# Shaping a minibinder against a Methanosphaera thymidylate synthase

A loop phenylalanine offers its aromatic ring to the binder, amid a surface rich in acidic side chains. It belongs to the target, a putative thymidylate synthase from Methanosphaera.

Target sequence: MAKFIRTPTISKAWLTCVKKIMQEGNEVRDERGTLTRELENVVLEITNPNSNDIPECSPWHDDRLETYKKELLDPNNDQGFVYTYGNRLRKYFGNDQIEECIRKLNSCRESRRAIAITIDPIKDNEVDEIPCLQEIAFLIRGDGELHMTDFFRSNDCGGATFPNLFGLREVGYYVAHRTGTRLTCMTHHAMSLHIYEHDWDKCNDILHNY

Starting minibinder, 65 residues: VTKKDEENLLSFLVQAGVHMSSLSPEQRKKLRERVRKVVADNAPVVASAKNPVIKELIDELLKED

Predicted complex (target, then binder):
């Protein structure tokens, strides 16, 4: 059954997800046999994405976050990774999908066609390591409000979920600036939202101190 | 050794950390070997790094499961 979570900030969304996974998550092994606690089909609505209320307990409270959050806009993948999100969004398919989203929104404020994908349905079937973030989409509604939605097939809430949400916010800011709008809502859909067993103790410590 | 060299190394280490979070134990082992090689190939940058996060990330990434 899908779960809906509404929070004001990215950091509160992350902490809420950690808590729900640790308290209510099912023990499920991934396809490689690694044990997780998992929630299926979690939809997060973040209603004040502009807040920087980053908790000290986050492993991403320092220059790691500042470095990573720029990566989703960086078209280059020249450090030998199978993929990077910025490369998939802006260069890999032979066009800049983020610039195309901007063009479509500037051409038609009501557009429902501002969509960017990362998955390559041919090449990614040839490798084991495929993008977790699959799709980003944008709507302009109300009085110049940019609403951003993303879909992840797999979210490691003990790991990359936190920095990825801030990276997605940077993409949202970029699109908002280029369309003369304001980023007012981020909606995040995780098909599998989980925490690996090796992070369970860390996550329990985080929850004990909150 | 430049600030750009330090920034490129930090970018690699941060990306490695993000990828590590979704990998199996065998894939993590392979990525650790790659991290070790990159660190070795960039030894002057590691030694002169002003940002303490670089050494902290290296230690975290090379920690065995």
């Amino acid at each position: 059954m899908a779960k809906f979570i509404r929070t004001p900030t990215i950091s509160k969304a992350w902490l809420t997800c950690v808590k729900k996974i640790m308290q209510e998550g099912n023990e499920v092994r991934d396809e490689r046999g690694t044990l997780t606690r998992e929630l299926e089909n979690v939809v997060l609505e973040i209603t004040n994405p502009n807040s920087n209320d980053i908790p000290e307990c986050s492993p991403w409270h320092d220059d790691r976050l500042e470095t990573y959050k720029k990566e989703l806009l960086d078209p280059n993948n020249d450090q030998g990774f199978v993929y990077t999100y910025g490369n998939r969004l802006r260069k890999y398919f032979g066009n800049d999908q983020i610039e195309e989203c901007i063009r479509k929104l500037n051409s038609c404020r009501e557009s429902r066609r501002a969509i960017a994908i990362t998955i390559d349905p041919i090449k990614d079937n040839e490798v084991d390591e495929i993008p977790c973030l699959q799709e980003i989409a944008f709507l302009i509604r109300g009085d110049g409000e940019l609403h951003m939605t993303d879909f992840f097939r797999s979210n490691d809430c003990g790991g990359a979920t936190f920095p990825n949400l801030f990276g997605l916010r940077e993409v949202g800011y970029y699109v908002a600036h280029r369309t003369g709008t304001r980023l007012t809502c981020m909606t995040h859909h995780a098909m599998s939202l989980h925490i690996y067993e090796h992070d369970w103790d860390k996550c329990n410590d985080i929850l004990h101190n909150y | 050794v430049t600030k750009k060299d330090e920034e490129n190394l930090l970018s690699f280490l941060v990306q490695a950390g993000v990828h590590m979070s979704s990998l199996s134990p065998e894939q993590r082992k392979k990525l650790r070997e790659r991290v070790r090689k990159v660190v070795a190939d960039n030894a002057p940058v590691v030694a002169s790094a002003k940002n303490p996060v670089i050494k902290e990330l290296i230690d975290e990434l090379l920690k065995e499961d």

Every structure and every effect on binding described here is computed rather than measured.

The binder's first helix lays Phe12, Gln15, Ala16 and His19 against that ring, target Phe81, while its Val14 and Val18 meet target Trp60 and Tyr68. The third helix flanks target Arg64. Each variant is built on the best design so far and compared with it.

## p.Gln15Arg + p.Val53Ser + p.Glu56Gln

This variant is expected to reduce affinity. Binder Arg15 gains salt bridges to target Glu71 and Asp74. In the third helix, however, Ser53 trades packing against target Asp62 and Arg64 for a hydrogen bond to Asp63, and binder Gln56 loses the Arg64 salt bridge. These losses may outweigh the gain.

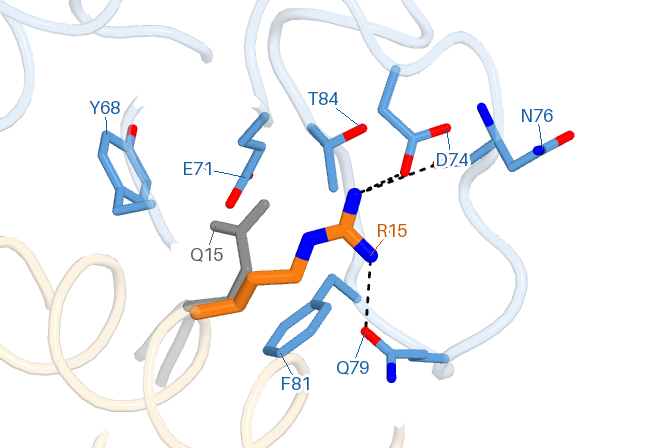
The p.Gln15Arg swap near target Glu71, Asp74 and Phe81, with the old side chain gray, the new one orange and target residues blue. In every panel, a dashed line is a polar contact in that particular model; the text goes by what most predictions agree on, which may be fewer bonds.

## p.Val18Thr + p.Gln27Ala + p.Glu56Tyr

Together these swaps are predicted to diminish binding sharply. No reliable pose emerges, so the new contacts are unknown. Plausible costs are a hydroxyl where valine met target Trp60, Tyr68 and Ala160, and a lost charge opposite Arg64. Binder Gln27 only grazed the target.

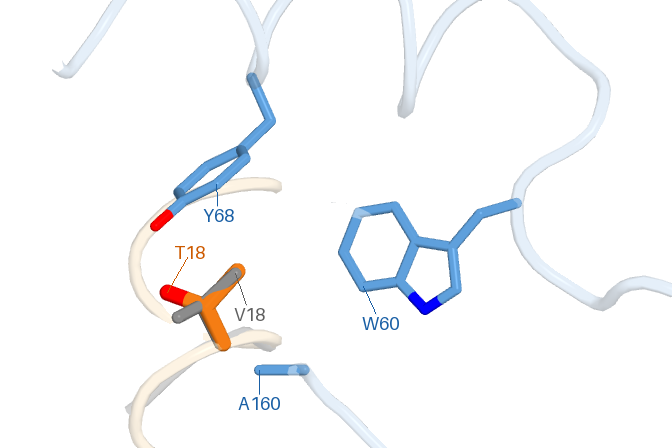
The p.Val18Thr swap beside target Trp60, Tyr68 and Ala160.

## p.Ser21Thr + p.Leu23Phe + p.Val53Ile

Reduced affinity is expected here. Binder Thr21 gains a hydrogen bond to target Asp156, Phe23 keeps leucine's contact with target Glu129, and Ile53 extends its packing to target Asp63. Yet binder Val18 leaves target Ala160, and His19 loses its hydrogen bond to target Glu129, suggesting that the added bulk unsettles the first helix.

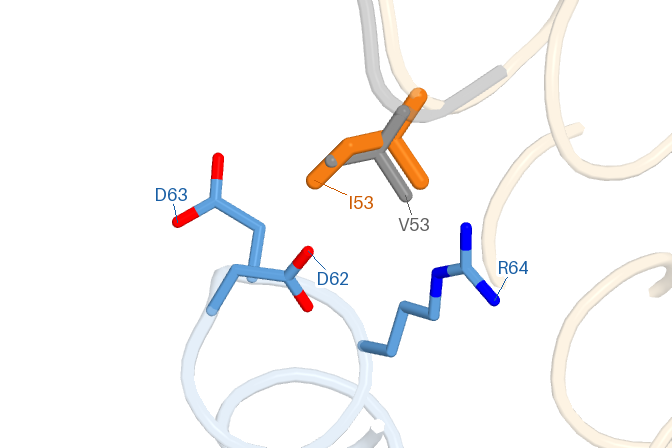
The p.Val53Ile swap against target Asp62, Asp63 and Arg64.

## p.Ser11Lys

This first-helix swap leaves predicted binding about the same and is not kept. Serine's hydrogen bonds to target Glu71 and Gln79 give way to lysine's salt bridges with target Asp74 and Asp78, apparently an even exchange.

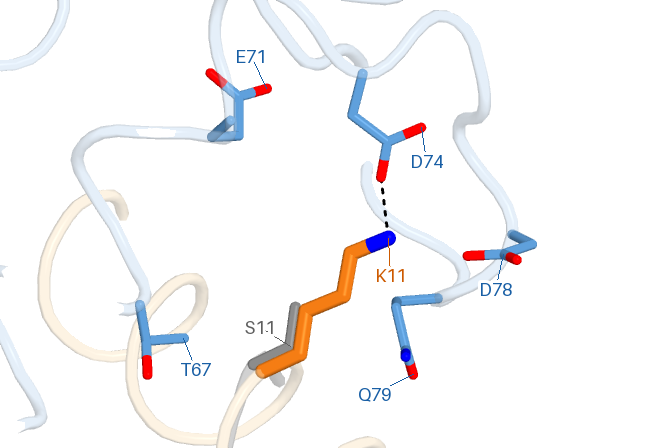
The p.Ser11Lys swap among target Glu71, Asp74, Asp78 and Gln79.

## p.Phe12Arg + p.Ser21Glu + p.Arg28Glu

This combination is expected to reduce affinity greatly, and the binder cannot be placed with confidence. It removes a ring that lay against target Phe81. It also puts glutamate where binder Ser21 touched target Asp156, inviting repulsion, and reverses a charge near target His198. Any of these could contribute.

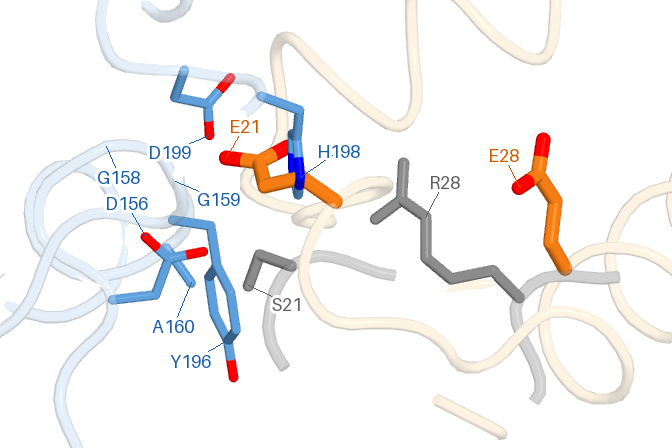
The p.Ser21Glu + p.Arg28Glu swaps, laid onto the earlier design's pose, near target Asp156, His198 and Asp199.

## p.Glu56Phe

The swap is predicted to diminish binding. Phenylalanine only brushes target Arg64, where glutamate made a salt bridge, and binder Glu60 loses its bridge too. An acid seems useful here despite the like charge of nearby target Asp62.

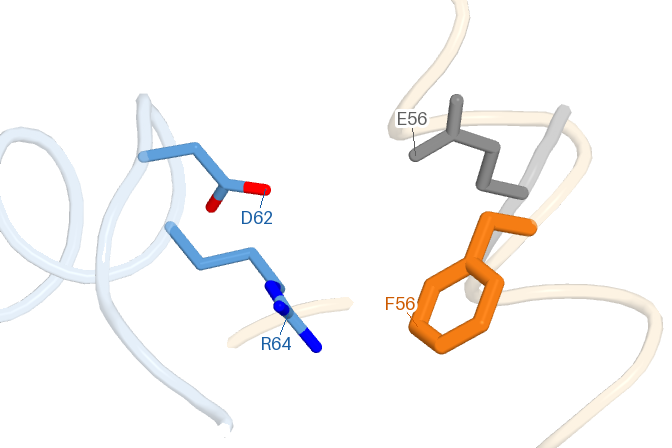
The p.Glu56Phe swap beside target Asp62 and Arg64.

## p.His19Arg

This swap is expected to enhance affinity, and it is carried forward. Arginine keeps histidine's contact with target Phe81 and its hydrogen bond to the Tyr83 backbone, while the hydrogen bond to target Glu129 becomes a salt bridge. Binder Ser21 also gains hydrogen bonds to target Asp156 and His198. A longer, dependably positive side chain probably suits these acidic surroundings.

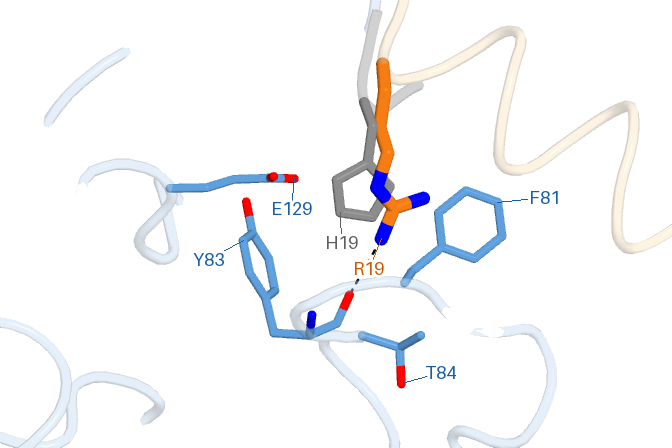
The p.His19Arg swap with target Phe81, Tyr83 and Glu129.

## p.Gln15Arg

On its own, this swap has little effect on expected affinity and is set aside. Arginine replaces a hydrogen bond to target Glu71 with salt bridges to Glu71 and Asp74, and bonds to Gln79. Meanwhile binder Ser11 releases target Gln79, and binder Arg19 switches from target Glu129 to Glu71. The reshuffling may cancel the benefit.

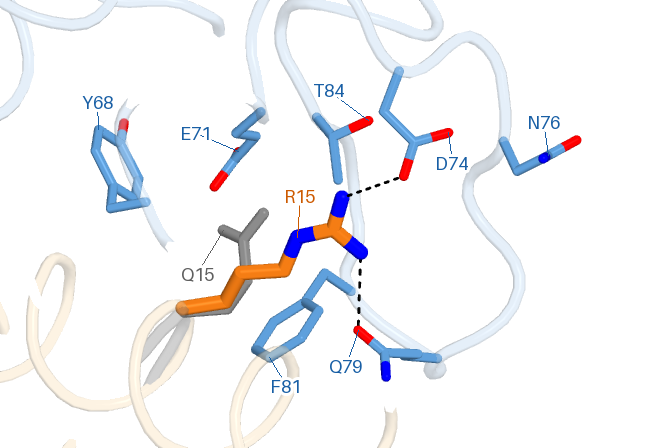
The p.Gln15Arg swap facing target Glu71, Asp74 and Gln79.

## p.Gln15Arg + p.Ser24Tyr + p.Pro44Ala

This variant is predicted to boost binding, and all three swaps join the best design so far. Binder Arg15 again bridges to target Glu71 and Asp74. In the loop after the first helix, serine touched only target Arg32, whereas Tyr24 spreads across target Glu31, Arg32 and Asp128 and hydrogen-bonds to Glu31. Binder position 44 makes no lasting contact before or after.

Since p.Gln15Arg alone changes little, tyrosine's broader footprint is a likely contributor, although no variant isolates it.

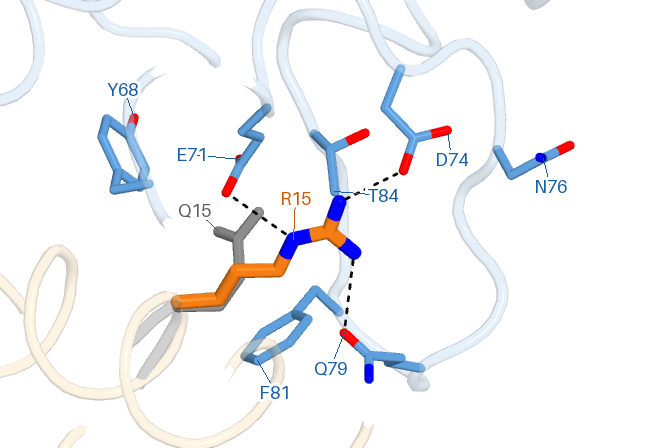
The p.Gln15Arg swap with target Glu71, Asp74, Gln79 and Phe81.

## p.Val18Tyr

A steep drop in affinity is expected from this single swap. Tyrosine keeps valine's target partners, Trp60, Tyr68 and Ala160, and adds Pro163. However, binder Val14 comes off target Trp60, and binder Ser11 off target Gln79. The ring is probably too large for the helix to sit as before.

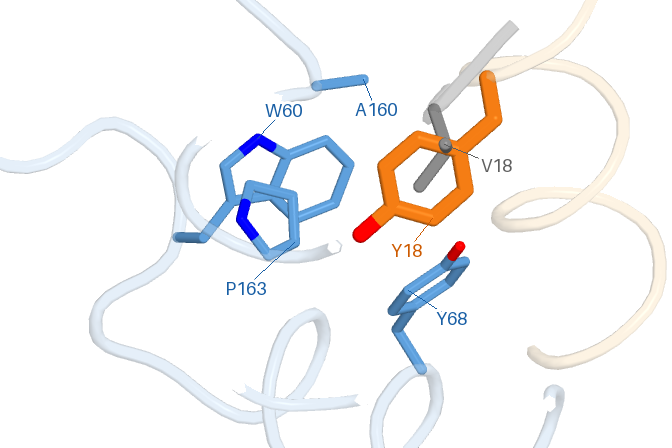
The p.Val18Tyr swap amid target Trp60, Tyr68, Ala160 and Pro163.

## p.Ala16Met + p.Leu23Glu + p.Glu26Asp

These swaps are predicted to diminish binding substantially. Binder Met16 still meets target Phe81, but Glu23 abandons leucine's contact with target Glu129, perhaps through repulsion. In the second helix, the shorter Asp26 loses glutamate's salt bridge to target Arg32.

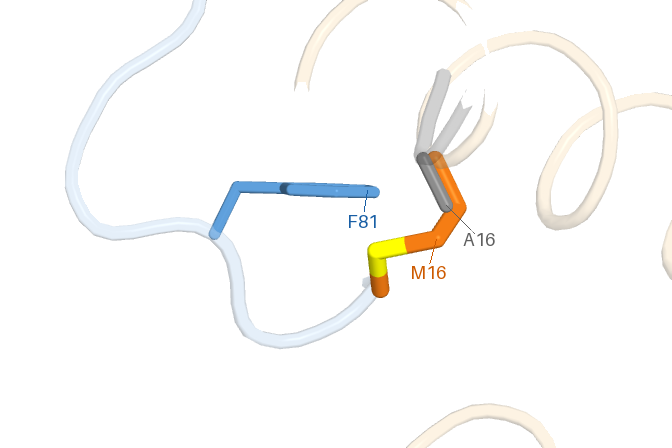
The p.Ala16Met swap against target Phe81.

## p.Ser22Asp

Predicted affinity holds roughly steady, and the swap is not adopted. At the end of the first helix, contact shifts from target Asp156 to Cys132. The new charge finds no salt bridge, which may explain why it adds little.

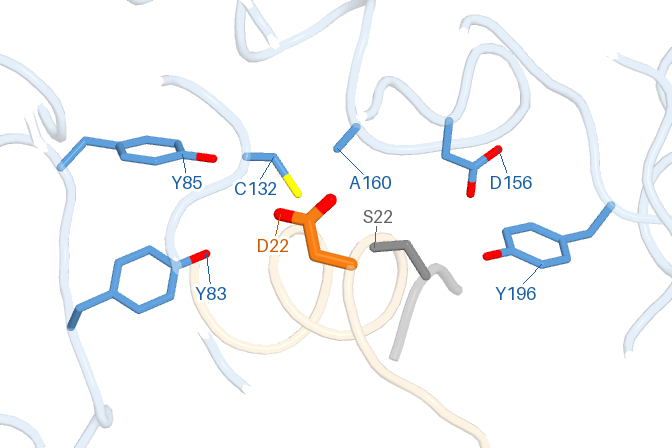
The p.Ser22Asp swap near target Cys132, Asp156 and Tyr196.

## p.Arg19His + p.Gln27Val + p.Glu56Asp

This variant is expected to reduce affinity markedly. Binder His19 keeps target Phe81 but loses arginine's links to target Glu71 and Tyr83. Binder Asp56 no longer bridges to target Arg64, and Val27 drops a marginal contact. The result fits the single swaps at positions 19 and 56, though the blame cannot be apportioned.

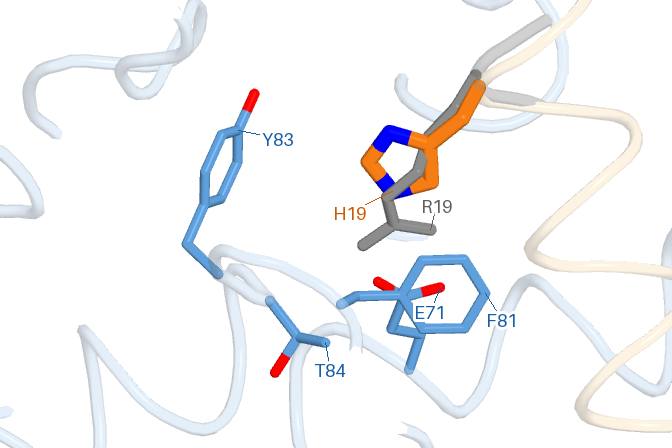
The p.Arg19His swap beside target Glu71, Phe81 and Tyr83.

## p.Leu23Ala + p.Glu26Asp + p.Arg34Phe

Diminished binding is predicted for this set. In the second helix, Phe34 rests against target Gly80 and Phe81 but cannot donate arginine's hydrogen bonds to the Gln79 and Gly80 backbone. Binder Ala23 falls short of target Glu129. Binder Asp26 keeps the bridge to target Arg32 this time, so the other swaps look more suspect.

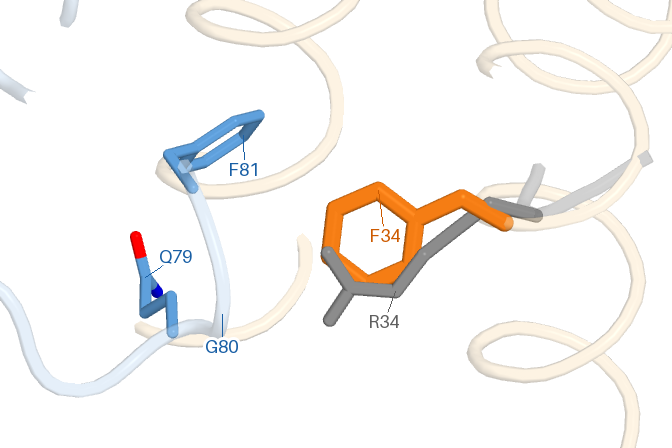
The p.Arg34Phe swap at target Gln79, Gly80 and Phe81.

## p.Leu10Lys + p.Leu31Phe + p.Leu57Glu

Replacing these leucines is expected to reduce affinity severely. The direct contacts do not explain it: binder Lys10 still touches target Thr67, Phe31 engages target Phe81 more fully, and Glu57 turns packing against target Arg64 into a salt bridge. The leucines may help support the binder's own fold.

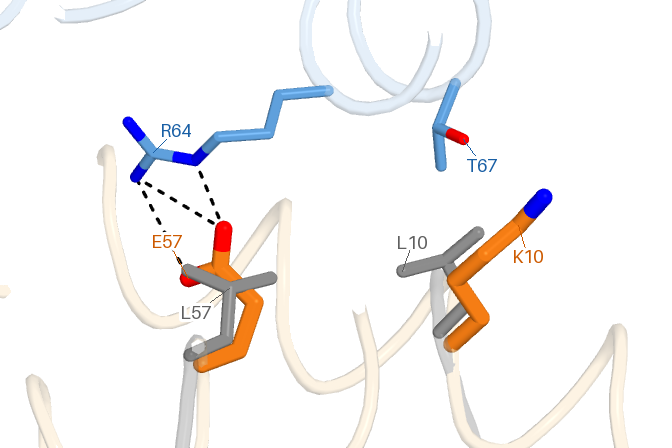
The p.Leu10Lys + p.Leu57Glu swaps by target Thr67 and Arg64.

## p.Ala16Leu + p.Arg19Met + p.Asn51Tyr

This combination is predicted to diminish binding greatly. Binder Leu16 and Met19 both remain against target Phe81, but methionine cannot reproduce arginine's polar links to target Glu71 and Tyr83. In a binder loop, Tyr51 exchanges a hydrogen bond to target Asp63 for packing. The lost polar contacts are a plausible cause.

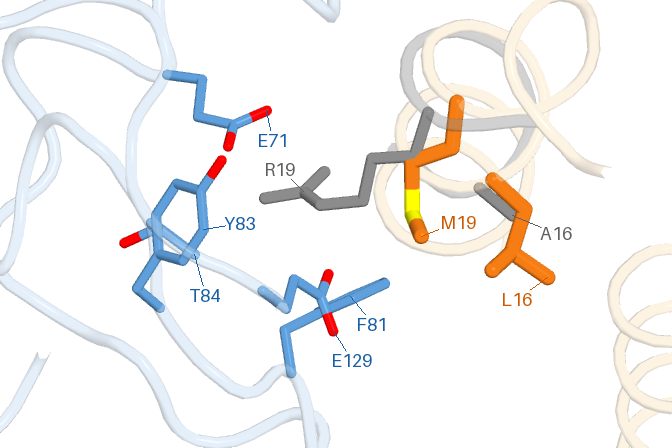
The p.Arg19Met + p.Ala16Leu swaps around target Glu71, Phe81 and Tyr83.

## The resulting design: p.Gln15Arg + p.His19Arg + p.Ser24Tyr + p.Pro44Ala

The best design overall carries these four swaps. Its interface is modelled with confidence, and it is predicted to bind far better than the starting design.

Final sequence: VTKKDEENLLSFLVRAGVRMSSLYPEQRKKLRERVRKVVADNAAVVASAKNPVIKELIDELLKED

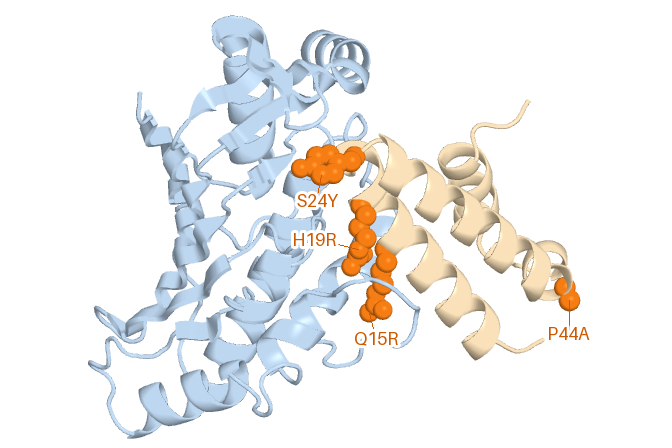
The whole final complex, with the target pale blue, the binder pale orange and the side chains that differ from the start as orange spheres.

## What this target wants

The predictions favor a first helix with compact nonpolar side chains, Val14 and Val18, against target Trp60 and Tyr68, and with Phe12 beside target Phe81. Binder Arg19 is the best-supported gain, combining packing, a backbone hydrogen bond and a salt bridge. Binder Arg15 and Tyr24 are favored as part of a group, with the tyrosine covering target Glu31, Arg32 and Asp128.

They also favor keeping binder Glu56 opposite target Arg64 and, less certainly, Leu23 against target Glu129 and Arg34 at the target's loop backbone. They argue against a bulky ring at binder position 18, losing the charge at 19 or 56, and replacing the helical leucines together. Even on this acidic surface, an added salt bridge need not improve predicted binding when it displaces existing hydrogen bonds.